Mutating a nanobody against an ArnR1-like winged helix-turn-helix domain

A tyrosine at the end of a helix is the landmark of this binding site, touched by all three CDR loops of the starting nanobody. The target is an ArnR1-like winged helix-turn-helix domain-containing protein from Candidatus Verstraetearchaeota, and the sequence may cover just one domain. Every structure and binding outcome here comes from computation, and none has been measured.

Target sequence: MDIYEIAPSMRLLITMHNASVVDAGSAKSAEELNSLMDLPKPELTKALDELVAYGYVELSSPGYYLTKLGISVIRSVYT

Starting nanobody: QVQLVESGGGLAKPGGSLRLSCVATGTSSSITIAGWYRQAPGKDRELVAEIYVNGRAKYADSVKGRFTISRDDAKNAVYLQMSDLKSEDTAVYYCNIKFVRPRYGGFEKDDYWGQGTRVTVSS

The predicted pose of the binder on its target:
Amino acid sequence: MDIYEIAPSMRLLITMHNASVVDAGSAKSAEELNSLMDLPKPELTKALDELVAYGYVELSSPGYYLTKLGISVIRSVYT
Amino acid sequence: QVQLVESGGGLAKPGGSLRLSCVATGTSSSITIAGWYRQAPGKDRELVAEIYVNGRAKYADSVKGRFTISRDDAKNAVYLQMSDLKSEDTAVYYCNIKFVRPRYGGFEKDDYWGQGTRVTVSS
Repeated sequence: MDIYEIAPSMRLLITMHNASVVDAGSAKSAEELNSLMDLPKPELTKALDELVAYGYVELSSPGYYLTKLGISVIRSVYT
Repeated sequence: QVQLVESGGGLAKPGGSLRLSCVATGTSSSITIAGWYRQAPGKDRELVAEIYVNGRAKYADSVKGRFTISRDDAKNAVYLQMSDLKSEDTAVYYCNIKFVRPRYGGFEKDDYWGQGTRVTVSS
């Protein structure tokens, strides 16, 4: 399965991991994350909302970053 | 195999309190999202409260300040503390638990409902 078959919320999680968006000091706004993704804004917003609800992303002022659980997803799924 | 065991319903007087409990059994998975819904006779089921992995919660406007949702991840349990009960809180209350698991290519989502516990508030 190639990356084009990966759901938007998982692709966003992977993108944030690869960009080291992993704490409040490295947090990125939705606009900054959109510049890293090829997703329409509504789809990006939905993906962010899902990752926050699942506990993989934390929303803090000024932006979003991966939680410890979110960081661990790569290890648990993509060895 | 997954079973939700609800308890704590019953009869209350206006101004009284009840605590609803919901325990997920038959799984080693941790709760991702859990909530309580209610359905009064002749009405649609409505969200009462929902709680997320990070402990944040959402409430229906009609119960804000009176009801508190909480979770105990060690017990795989969700609770609804109901205070200052009113006759309009009379309904069957349903526990809803969602398990979300990461998989290659996305997230697998499983959604479970309790059988319901009756709450009656009468003067």

Residues are numbered sequentially along each chain, not by an antibody scheme. The landmark tyrosine is target Y54. Mutations are always in the binder, and each step is compared with the working design, the best so far.

Step 1. CDR3 takes three mutations: R to K at position 103, F to Y at position 107 and D to S at position 111. F107 packs against target S9, M10, L51, Y54 and Y56, R103 grazes the target, and D111 has no steady contact. Predicted binding is reduced. Y107 hydrogen-bonds to target S9 but leaves L51, while binder K109 gains a salt bridge to target E50. The new polar contacts may not repay the lost hydrophobic packing.

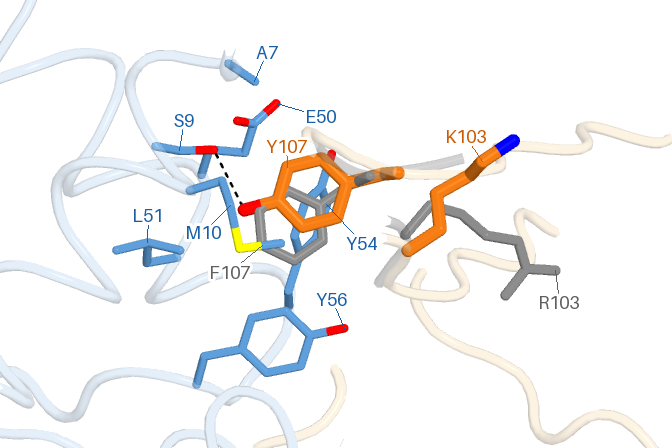
F to Y at position 107 and R to K at position 103, with old side chains gray, new ones orange and target residues, including S9, M10 and L51, blue. Dashes in these pictures mark polar contacts in a single prediction; the text follows the consensus of the predictions, so the two can differ.

Step 2. The mutations are N to D at position 54 in CDR2, P to S at position 102 and F to T at position 107. Binder N54 brushes target E58, P102 rests on target V73 and V77, and F107 is broadly packed. The predicted effect is strongly negative, and no reliable pose emerges. Small polar side chains probably cover these hydrophobic patches poorly.

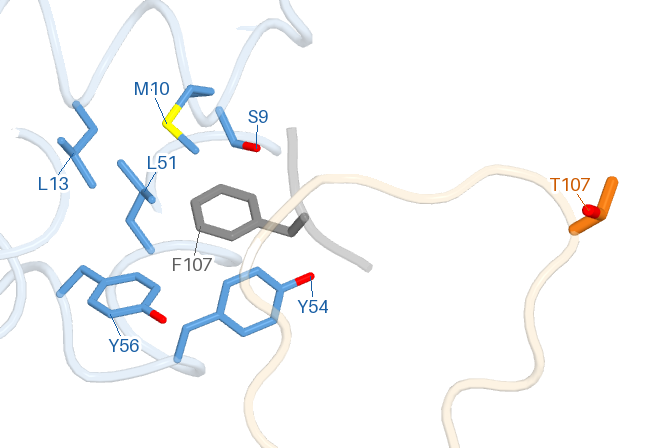
F to T at position 107, overlaid on the earlier pose, with target M10, L51, Y54 and Y56.

Step 3. Y to F at position 52 accompanies F to Y at position 107. Binder Y52, in CDR2, lies against target A53, and F107 sits among target M10, L51 and Y54. The variant underperforms badly in silico. Its placement is uncertain, so no contacts can explain why removing one hydroxyl and adding another costs so much.

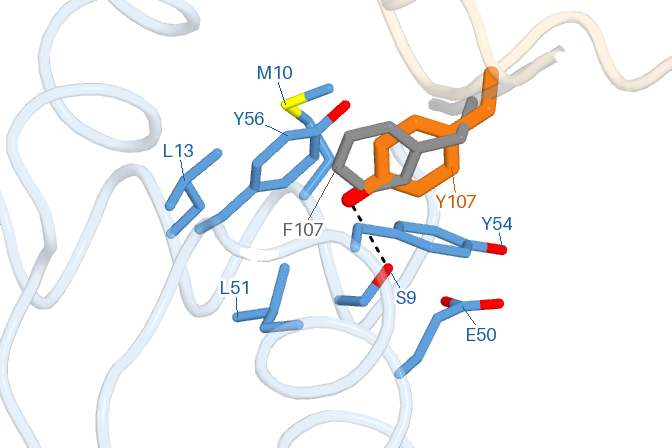
F to Y at position 107 beside target S9, E50, L51 and Y54.

Step 4. This step combines V to A at position 100, P to V at position 102 and G to F at position 105. V100 packs on target Y54 and P102 on V73 and V77, while the G105 backbone hydrogen-bonds to target A7 and Y78. Predicted binding is sharply reduced, leaving no trustworthy pose. Proline restricts a backbone and glycine permits unusual turns, so replacing both may reshape CDR3.

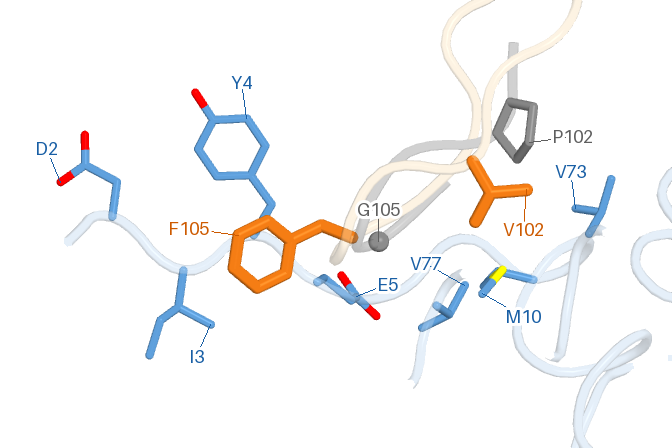
P to V at position 102 and G to F at position 105, with target E5, M10, V73 and V77.

Step 5. Next come T to D at position 32 in CDR1, Y to F at position 52 and V to A at position 53. Binder T32 touches target Y54, binder Y52 touches target A53, and binder V53 touches target Y54 and G55. The predicted effect is large and negative. F52 keeps its contact, but D32 disengages, the new alanine only skims the target, and binder P102 loses target V77. A carboxylate is plausibly a poor partner for the tyrosine ring.

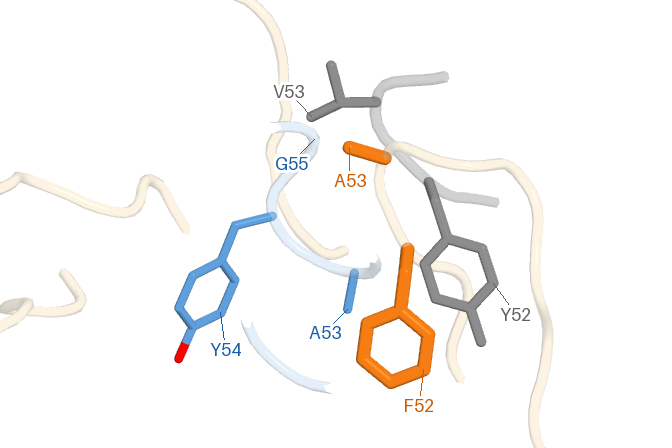
V to A at position 53 and Y to F at position 52, facing target A53, Y54 and G55.

Step 6. K to D at position 98 joins P to V at position 102 and G to F at position 105. K98 has no steady contact, P102 meets target V73 and V77, and G105 bonds to target A7 and Y78. In silico, the variant underperforms by a wide margin. V102 adds packing on target M10 and Y56, and the Y78 bond passes from binder position 105 to Y104. These contacts do not explain the drop, which may reflect loop strain or the charge reversal.

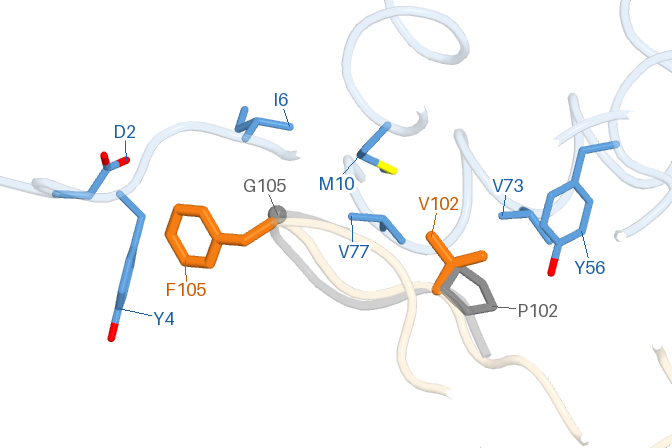
G to F at position 105 and P to V at position 102, with target I6, M10, Y56 and V77.

Step 7. The mutations are I to L at position 33, V to E at position 100 and P to D at position 102. I33 and V100 both lean on target Y54, and P102 on V73 and V77. Predicted binding is greatly reduced, and the complex cannot be placed with confidence. Stripping water from carboxylates to set them against nonpolar surface is a likely cost.

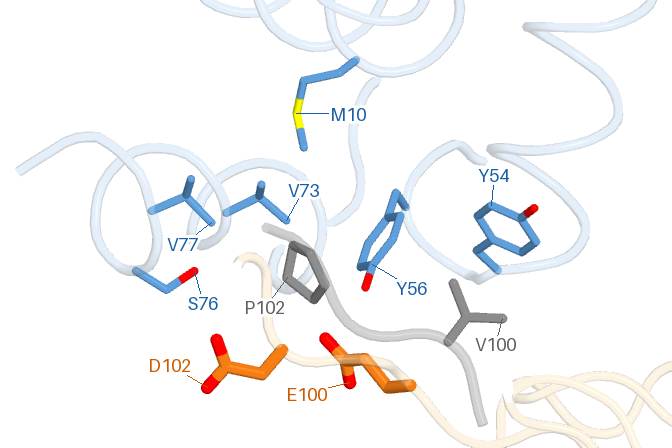
P to D at position 102 and V to E at position 100, overlaid on the earlier pose, with target Y54, V73 and V77.

Step 8. V to I at position 100 is paired with Y to L at position 104. V100 contacts target Y54, and Y104 contacts target M1 and Y78. The predicted effect is negative. I100 stays on Y54, while L104 adds target V77 and takes over the backbone bond to A7. Binder G105 loses its bonds to both A7 and Y78, suggesting that the loop tip has rearranged.

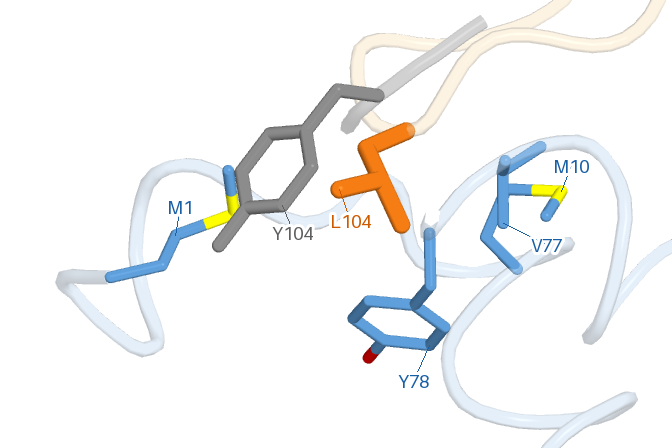
Y to L at position 104 among target M1, V77 and Y78.

Step 9. V to I at position 100 now comes with Y to F at position 104, again replacing the residues on target Y54 and on M1 and Y78. Predicted binding is essentially unchanged, so the working design stays. I100 holds Y54, and F104 keeps Y78 without M1. Only position 104 differs from step 8, so phenylalanine suits this background better than leucine, perhaps because it preserves the G105 bonds.

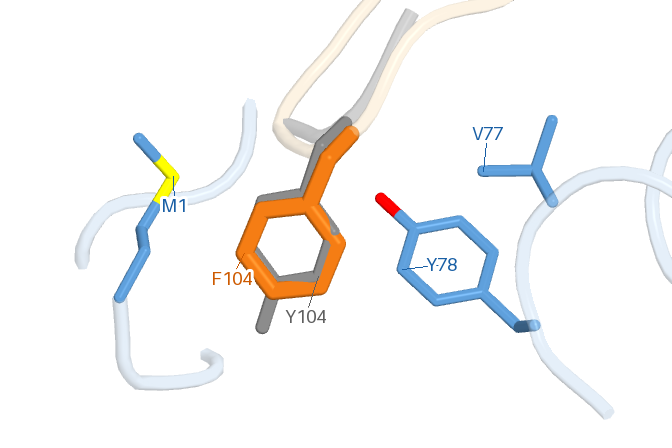
Y to F at position 104 near target M1, V77 and Y78.

Step 10. Neighboring glycines change: G to L at position 105 and G to Q at position 106. G105 bonds to target A7 and Y78, whereas G106 just brushes A7 and M10. This variant underperforms in silico. L105 keeps the A7 bond and reaches target I6 but loses Y78, and Q106 adds nothing. The turn may need the freedom that glycine allows.

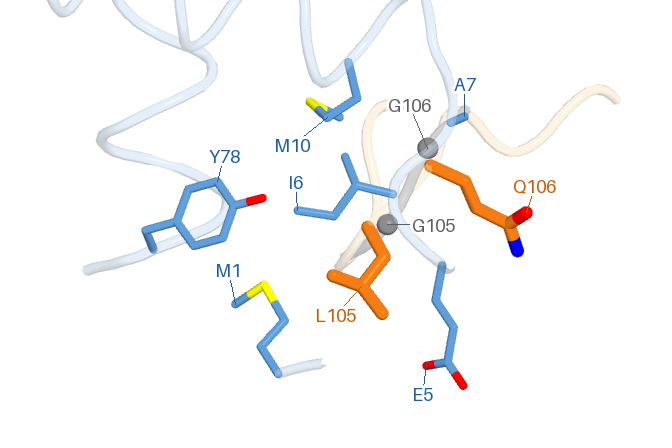
G to L at position 105 and G to Q at position 106, with target I6, A7, M10 and Y78.

Step 11. N to D at position 54 is combined with Y to F at position 104 and G to F at position 105. Binder N54 grazes target E58, Y104 packs on target M1 and Y78, and G105 bonds to target A7 and Y78. Predicted binding is reduced. Binder D54 has no steady contact, F105 reaches target E5, and the Y78 bond moves to F104. Repulsion from E58 or the missing glycine could be responsible.

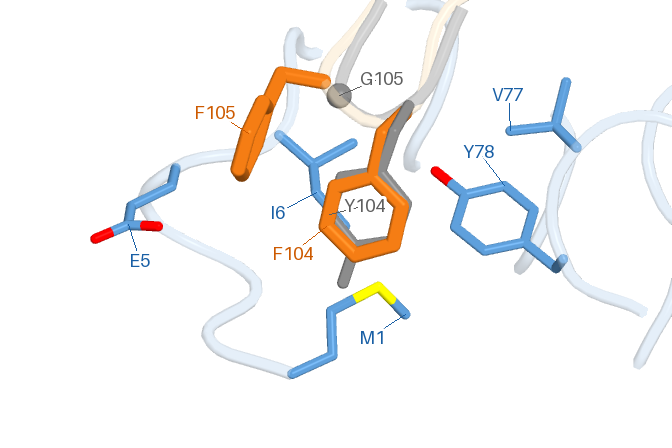
Y to F at position 104 and G to F at position 105, with target M1, E5 and Y78.

Step 12. G to S at position 105 and G to E at position 106 replace the glycine bonded to target A7 and Y78 and its lightly touching neighbor. The result is a negative predicted effect. S105 meets target M1 and I6, and E106 stays peripheral. The Y78 bond shifts to binder Y104, and binder P102 slips off target V77. Even small side chains may disturb this turn.

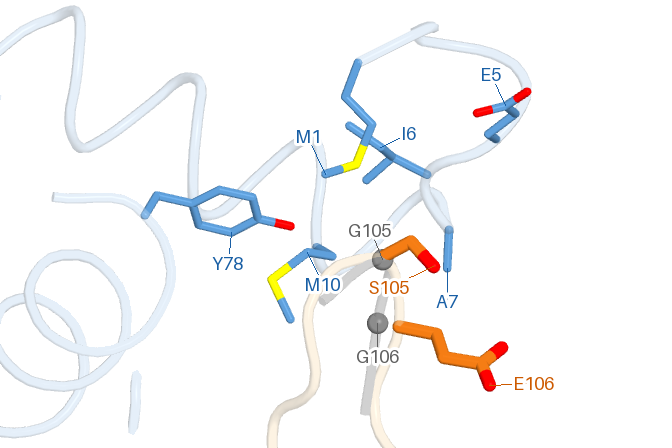
G to S at position 105 and G to E at position 106, with target M1, I6, A7 and Y78.

Step 13. V to L at position 100 and F to E at position 107 replace residues that both pack on target Y54, with F107 also covering M10, L51 and Y56. The design heavily underperforms in silico and has no dependable pose. Putting a charge in the ring's largely hydrophobic seat is the likelier cause, though leucine is not tested alone.

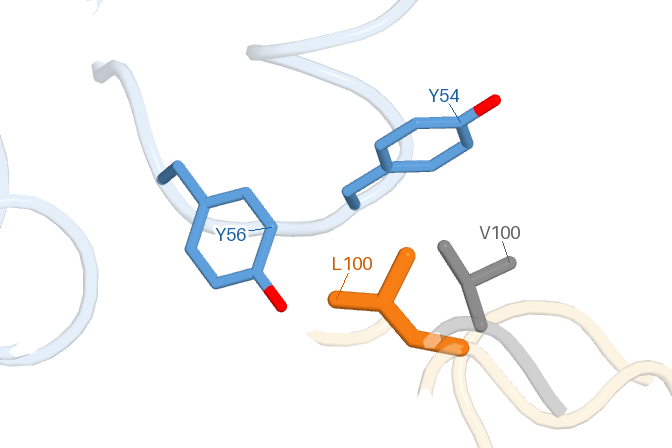
V to L at position 100, overlaid on the earlier pose, with target Y54 and Y56.

Step 14. This step makes S to R at position 29, P to V at position 102 and Y to G at position 104. S29 has no steady contact, P102 covers target V73 and V77, and Y104 covers target M1 and Y78. Predicted binding is reduced. R29 finds no partner, V102 trades V73 for M10, G104 hardly reaches M1, and binder G105 loses its Y78 bond. A looser hold on the target's C-terminal end may outweigh packing gained elsewhere.

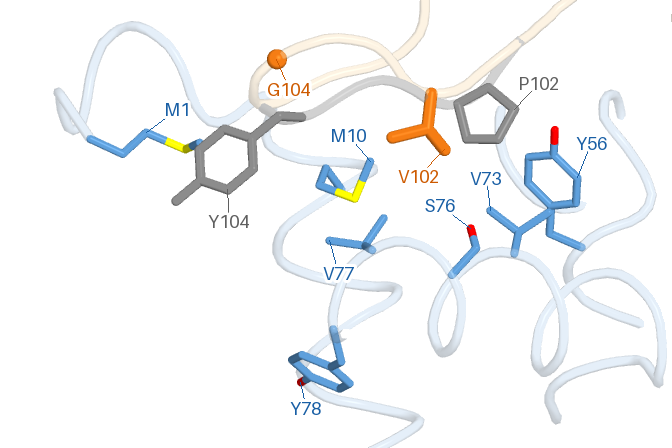
P to V at position 102 and Y to G at position 104, with target M1, M10, V73 and Y78.

Step 15. The mutations are V to A at position 53, V to I at position 100 and Y to Q at position 104. Both valines pack on target Y54, V53 also touches target G55, and Y104 lies on target M1 and Y78. Predicted binding is improved, and all three mutations enter the working design. Binder A53 forms a backbone hydrogen bond with target A53 while still touching Y54. I100 keeps Y54, and Q104 packs on target V77 and Y78. The smaller alanine may let the backbones approach, but it makes no such bond in step 5, so the credit belongs to the combination.

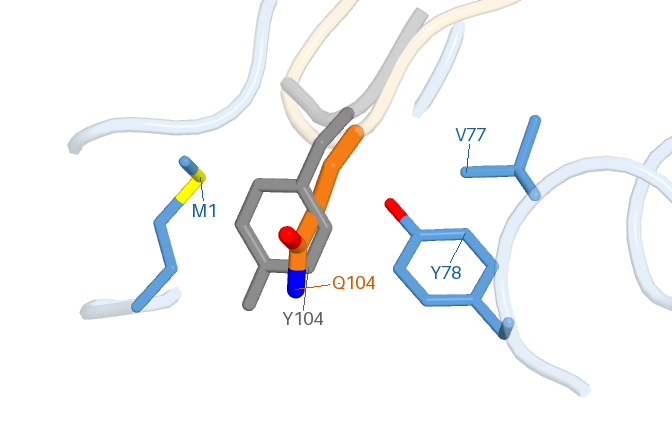
Y to Q at position 104 beside target M1, V77 and Y78.

Step 16. Y to F at position 52 and F to Y at position 107 are applied to the updated working design. Binder Y52 rests on target A53, and F107 on target S9, M10, L51, Y54 and Y56. The variant outperforms in silico, and both mutations are kept. The pose shifts: Y107 hydrogen-bonds to target E50 and packs on S9, E50, L51 and Y54. F52 stays on target A53, and binder N54 gains a backbone bond to that residue, with packing on it and V52. Binder P102, Q104 and G105 give up target V77, Y78 and A7, respectively. The same pair fares badly in step 3, so the step 15 mutations probably make this new fit accessible.

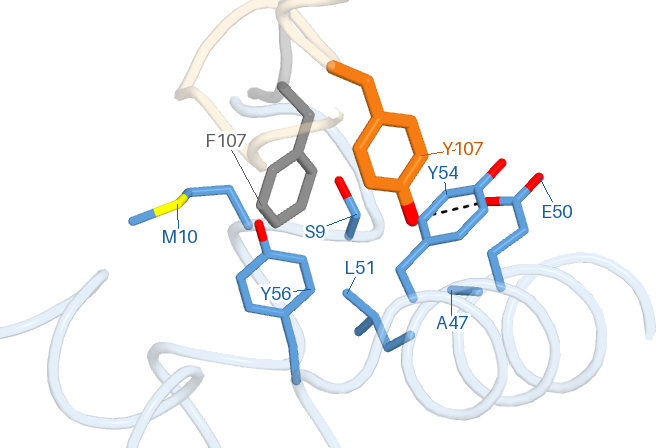
F to Y at position 107 among target S9, E50, L51 and Y54.

The step 16 design is the best overall, with a confidently modelled interface and predicted binding far better than at the start. It carries F52, A53, I100, Q104 and Y107.

Final nanobody: QVQLVESGGGLAKPGGSLRLSCVATGTSSSITIAGWYRQAPGKDRELVAEIFANGRAKYADSVKGRFTISRDDAKNAVYLQMSDLKSEDTAVYYCNIKFIRPRQGGYEKDDYWGQGTRVTVSS

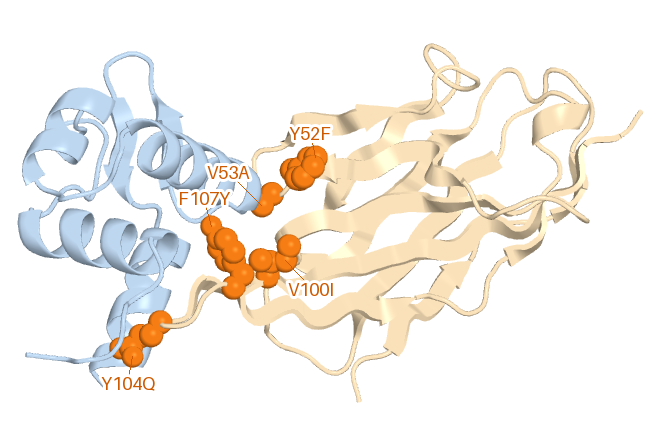
The final complex, with the target pale blue, the binder pale orange and side chains that differ from the start as orange spheres.

For this target, the predictions favor surrounding Y54 with uncharged, mostly hydrophobic side chains: binder T32, I33, A53, I100 and Y107. Position 107 appears to need an aromatic ring against target L51 and Y54, with tyrosine favored only in the background where it reaches E50. CDR2 does best with F52 on target A53, followed by a small alanine and an asparagine whose backbones bond to that same residue. In CDR3, the favored arrangement has P102 on target L13, Y56 and V73, and backbone bonds from I100 to target Y56 and from Q104 to target A7.

The predictions disfavor acidic residues at binder positions 32, 54, 100, 102 and 107, and every variant replacing P102, G105 or G106 underperforms in silico. No mutation is tested alone, so these preferences are inferred from combinations, and a pair disfavored in one background can be favored in another.